# Fitting an antibody to a helical face of a DUF3168 protein

How do you bind a surface where greasy and charged side chains lie side by side? Covering the hydrocarbon is generally rewarding, but every polar group buried along with it loses water and needs a new partner. That is the problem posed by this largely helical site on our target, a DUF3168 domain-containing protein.

Here is the target: MIGAELQKAIFSALTADPALCDGRVYDNPPDDAQRLAATGAAWPYLAIGDDQVVDDGNTCSDGWEAFADIHVWSRALPRSKIEAKTLIAAVVERLSLLSTVDGFDVLVAALETSRTFRDPDGITEHGVVTMRFLLDPA

And here is our starting antibody Fv: VH: QVQLQESGPGLVKPSQTLSLTCSFSGFSFSASLTSIGWIRQPSGKGLEWLAHILSDDLKAYNPSLKSRLTISKDTSKNQVSLKITSVTAADTAVYFCAHRVYLPIGLEYWGQGTLVTVSS VL: DIQMTQSTSSLSASVGDRVTITCRASQSIDDFLNWYQQKPGKAVKLLIYYADNLESGVPSRFSGSGSGTDYTLTISSLQQEDFATYFCQQALILPWTFGQGTKLEIK

All the structures and outcomes we discuss are computed predictions, untested by experiment. Numbering is sequential along each chain, with no antibody scheme. Binder residues carry VH or VL, and bare residue names belong to the target. Each candidate is built from, and compared with, the best design so far, which we call the parent.

## The light chain against the helix

We begin with VL F32→Y and VL W96→Y together. The phenylalanine lies against target K85, I88 and A89, while the tryptophan only grazes E93. This candidate ranks far higher and becomes the parent. VL Y32 hydrogen-bonds to the K85 backbone while still touching K85 and A89, and VL Y96 hydrogen-bonds to E93. Giving those polar groups partners probably helps, though we cannot divide the credit between the mutations.

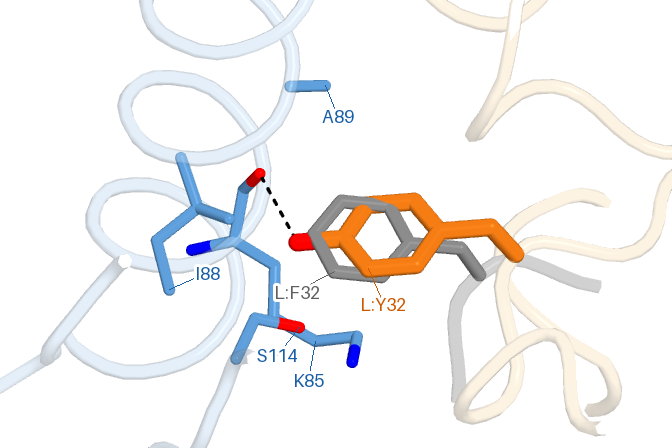
VL F32→Y, with the old side chain in gray, the new one in orange, and target K85, I88, A89 and S114 in blue. Here and below, any dashes link polar atoms that lie close in one sampled model; the text counts only contacts that most of the models share.

Next comes VL Y50→Q, at a tyrosine that covers I82 and K85 and hydrogen-bonds to T86. The mutation is predicted to be very damaging. Glutamine still reaches I82 and K85, but the bond to T86 disappears, suggesting that the hydroxyl, the broad ring or both matter.

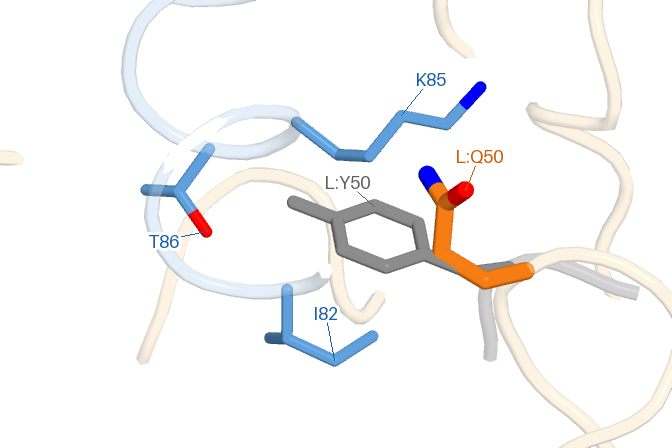
VL Y50→Q beside target I82, K85 and T86.

## The heavy-chain loops

Now we pair VH A60→R with VH P104→W. The alanine touches L97, and the proline rests on T86 and A89. The calculation strongly disfavors the pair and finds no reliable arrangement of the complex. Both replacements are much bulkier, so either could crowd the interface.

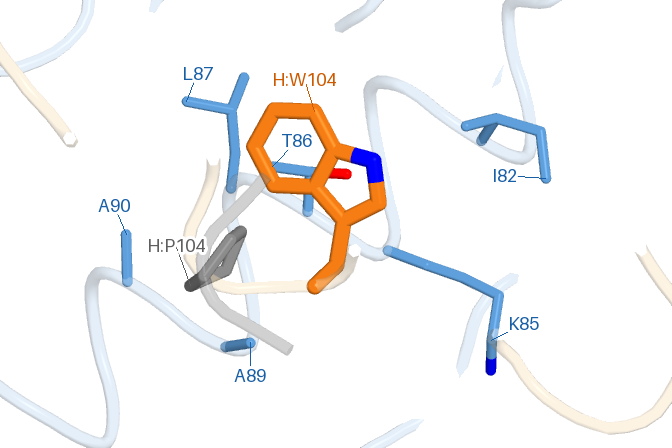
VH P104→W, overlaid on the parent's pose, near target residues including T86, A89 and A90.

What about VH S32→M, where serine contacts P18 in a target loop? This is predicted to be tolerated, with essentially no change in rank, so we keep the parent. Methionine reaches L20 as well as P18, but the extra contact brings no evident benefit.

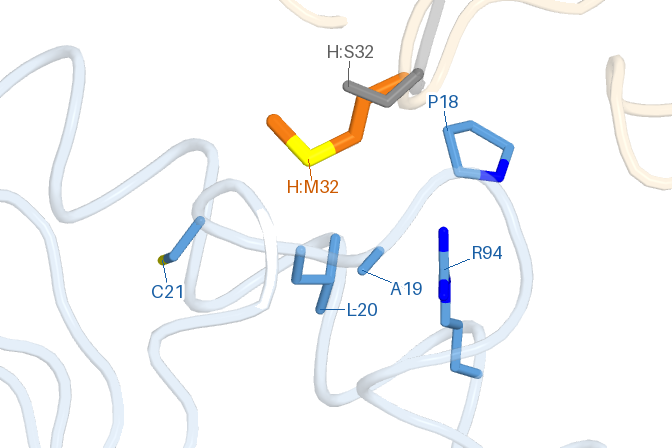
VH S32→M with target P18, A19, L20, C21 and R94.

VH R100→L replaces an arginine that forms a salt bridge with E93. The candidate ranks far lower, and its placement on the target is uncertain. Leucine can offer a carboxylate neither charge nor hydrogen bonds, which is the likely trouble.

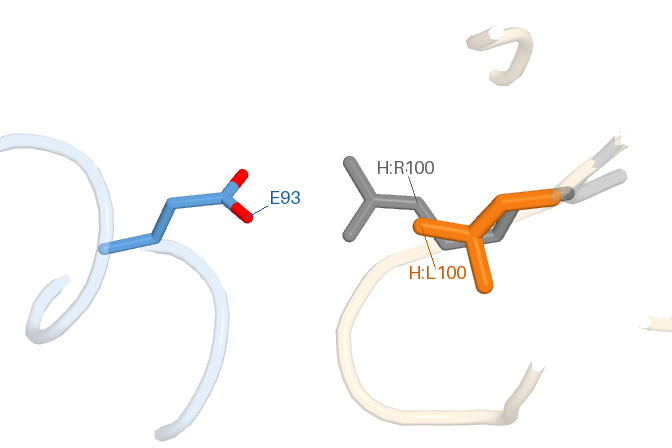
VH R100→L and target E93, with the candidate set on the parent's pose.

The next candidate combines VH D56→N and VH L103→V. The aspartate sits against D17 and P18, the leucine against T86. Together the mutations are predicted to weaken binding. Asparagine adds a hydrogen bond to the D17 backbone, but the shorter valine scarcely reaches T86, and VL Y96 loses its bond to E93. Those losses may outweigh the gain, though neither mutation can be blamed alone.

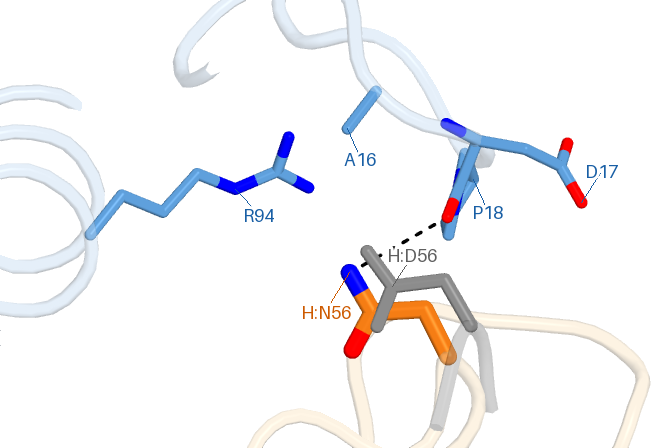
VH D56→N among target A16, D17, P18 and R94.

## Both chains around K85, T86 and E93

Consider VL Y96→R, which exchanges a hydrogen-bond partner of E93 for a positive side chain. The result is inferior by the score. Arginine makes only glancing contact with E93, and VL D30 loses its hydrogen bond to S114. Opposite charges need suitable geometry to pair, and this position apparently does not supply it.

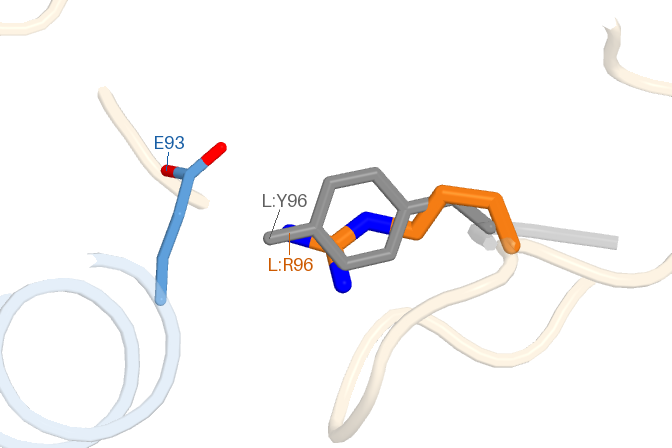
VL Y96→R next to target E93.

Now take VH D56→Q with VL Y50→K. The aspartate contacts D17 and P18, while the tyrosine meets I82, K85 and T86. This combination is predicted to be severely damaging, and it yields no trustworthy structure. Removing that tyrosine is already costly on its own, and lysine might also repel K85, but the heavy-chain mutation could contribute too.

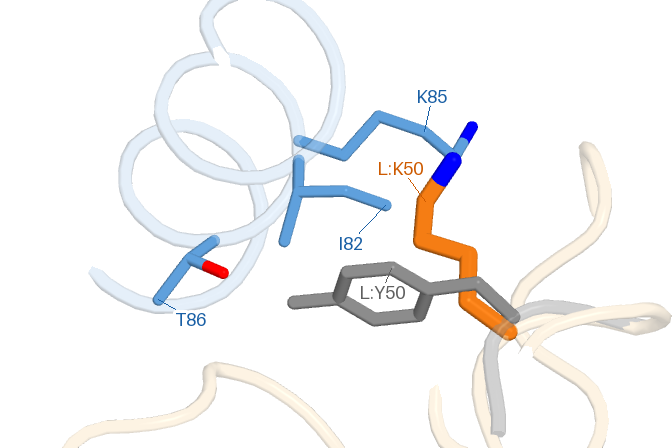
VL Y50→K, superimposed on the parent's pose, with target I82, K85 and T86.

VH R100→Q and VL D30→W also arrive together. The arginine pairs with E93, and the aspartate has a backbone hydrogen bond with K85 and another hydrogen bond to S114. The candidate ranks much lower, with no dependable binding geometry. Losing the salt bridge is a plausible cause, although we cannot separate that from the tryptophan's bulk.

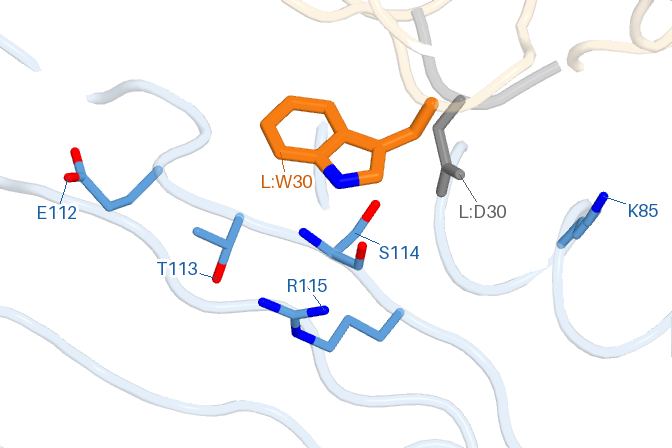
VL D30→W near target K85 and the stretch from E112 to R115.

VH Y102→H alters a ring that only brushes T86 in the parent. The calculation is about indifferent, and the parent stays. Histidine makes no persistent target contact, so this position seems to carry little of the interface.

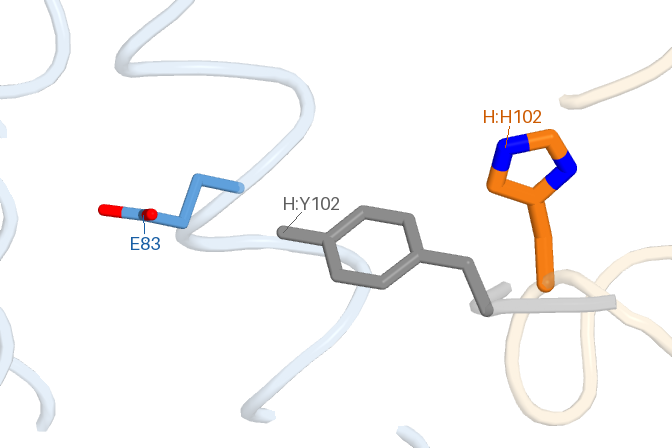
VH Y102→H shown with target E83.

With VH L54→K, we change a leucine that just reaches E93. The mutation is predicted to weaken binding greatly. Lysine does form a salt bridge with E93, but it also approaches the positive R94, and the bond from VL Y96 to E93 is lost. The new ion pair probably costs more in repulsion and disruption than it returns.

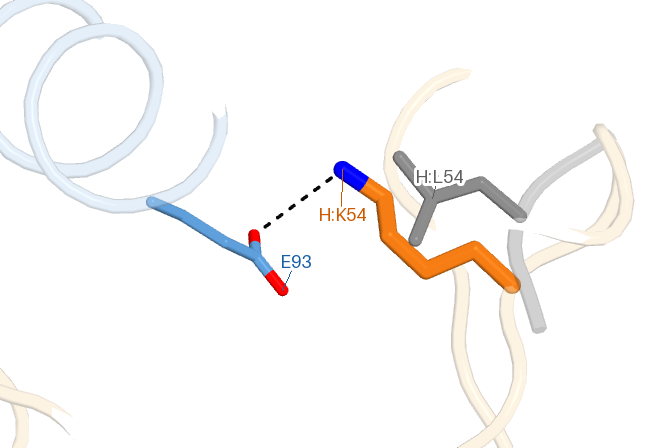
VH L54→K alongside target E93.

VH R100→G removes the whole side chain that bridges to E93. This is heavily disfavored, and the complex cannot be placed with confidence. Glycine may loosen the loop, but the simplest explanation, which also covers leucine and glutamine, is the missing positive charge.

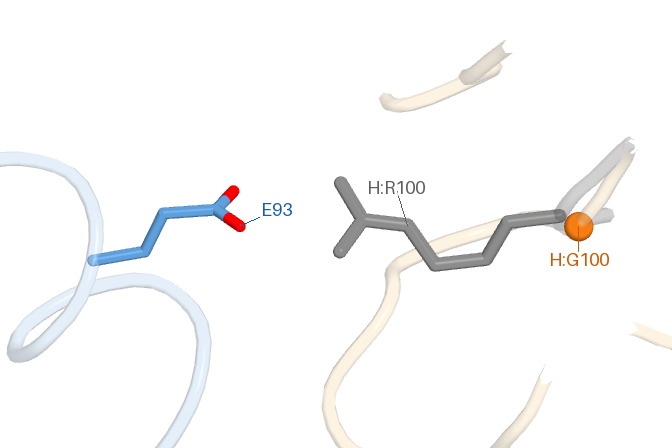
VH R100→G and target E93, using the parent's pose.

Then we have VH P104→L, at the proline lying on T86 and A89. It is far inferior by the score. Although larger, leucine hardly meets T86, and VL Y96 again loses its bond to E93. Proline's compact, rigid ring may hold this loop in a shape that fits the helix.

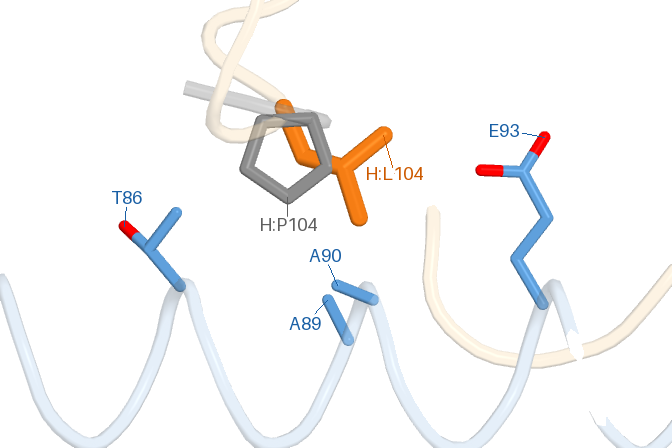
VH P104→L facing target T86, A89, A90 and E93.

VL Y32→F with VL Y96→M changes the tyrosines that hydrogen-bond to the K85 backbone and to E93, respectively. The pair ranks far below the parent. Phenylalanine lies against K85, I88 and A89, while methionine finds no lasting contact. New contacts appear elsewhere, including a bond from VL D30 to T116, but they apparently cannot make up for the tyrosines.

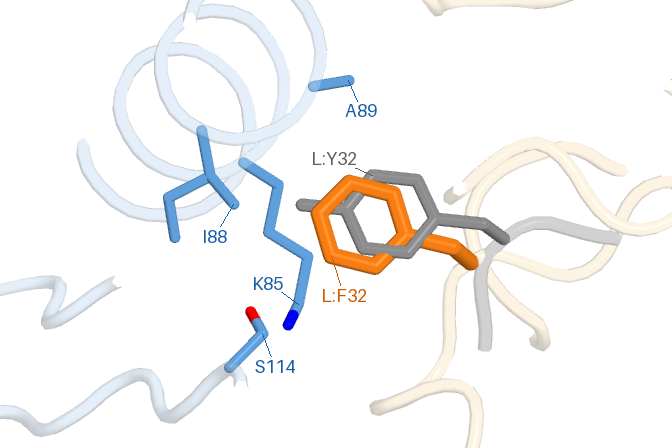
VL Y32→F with target K85, I88, A89 and S114.

Another candidate joins VH P104→E to VL D31→S. The proline contacts T86 and A89, whereas the aspartate merely skims K85. These mutations are predicted to be highly damaging, and no convincing pose emerges. Given the leucine result, we may suspect the loss of proline, though this pair does not isolate it.

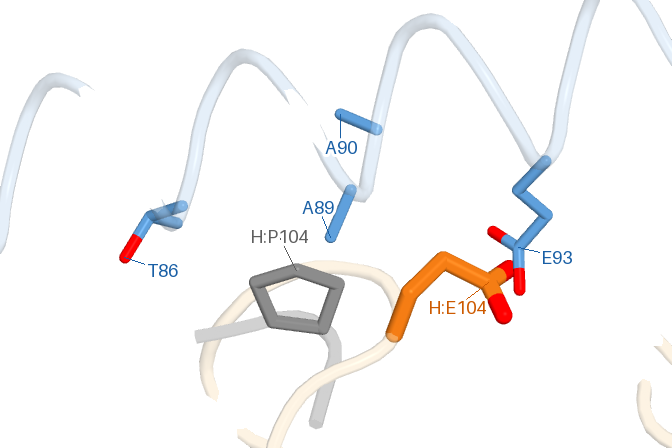
VH P104→E, placed on the parent's pose, beside target T86, A89, A90 and E93.

## The first CDR loop of each chain

VL Y32→R replaces the ring that rests on K85 and A89 and bonds to the K85 backbone. The calculation disfavors it sharply, leaving us no reliable contacts to read. A flexible positive side chain is probably a poor substitute for an aromatic ring beside a lysine.

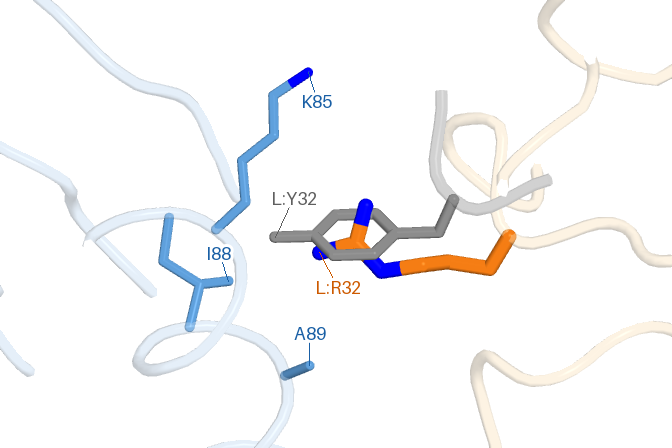
VL Y32→R near target K85, I88 and A89.

VH I36→V shortens a residue that has no stable contact with the target. This is predicted to be advantageous, and the candidate becomes the parent. Valine makes no steady contact either, but others shift. VH L54 now meets P18, VH S55 hydrogen-bonds to the D17 backbone, and VH L103 reaches I82, while VH D56 leaves D17 and P18. Perhaps the smaller side chain lets the loops settle differently, although the contacts do not show how.

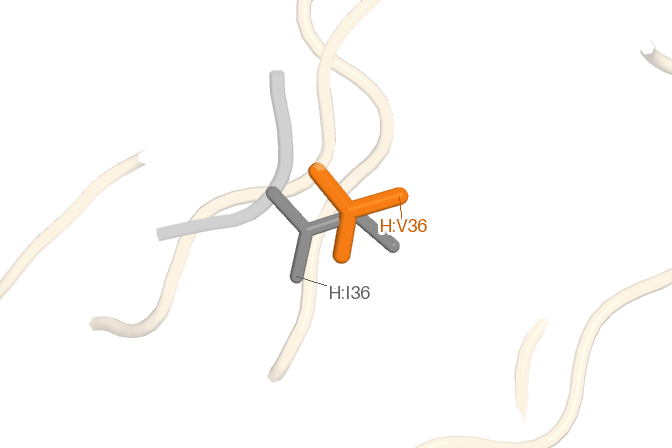
VH I36→V, with no target residue close enough to draw.

## The whole interface

The best design overall carries VL F32→Y, VL W96→Y and VH I36→V. It ranks far higher than the start, and its interface is predicted with confidence.

Here is its sequence: VH: QVQLQESGPGLVKPSQTLSLTCSFSGFSFSASLTSVGWIRQPSGKGLEWLAHILSDDLKAYNPSLKSRLTISKDTSKNQVSLKITSVTAADTAVYFCAHRVYLPIGLEYWGQGTLVTVSS VL: DIQMTQSTSSLSASVGDRVTITCRASQSIDDYLNWYQQKPGKAVKLLIYYADNLESGVPSRFSGSGSGTDYTLTISSLQQEDFATYFCQQALILPYTFGQGTKLEIK

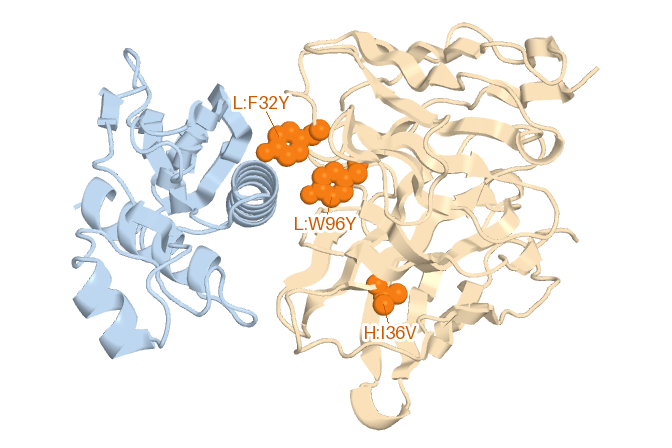
The final complex, with the target in pale blue, the binder in pale orange, and side chains that differ from the start as orange spheres.

So what does this target want? The predictions favor well-placed polar partners along its helix: arginine at VH 100 and tyrosine at VL 96 for E93, and tyrosines at VL 32 and VL 50 that combine packing with hydrogen bonds to the K85 backbone and T86. They also favor proline at VH 104 and, apparently indirectly, valine at VH 36. Around these, the modelled complex sets VH L103 and VH I105 against T86, VH L33 and VH L54 against P18, and VL L92 and VL I93 against L111, though most of these hydrophobic residues are never varied here.

The calculation tolerates the mutations tried at VH 32 and VH 102. It argues against removing the salt bridge to E93, trading those interface tyrosines for flexible side chains, or putting larger residues in place of the proline. It also disfavors lysine at VH 54 and arginine at VL 96, so avoid adding a positive charge merely because E93 is nearby.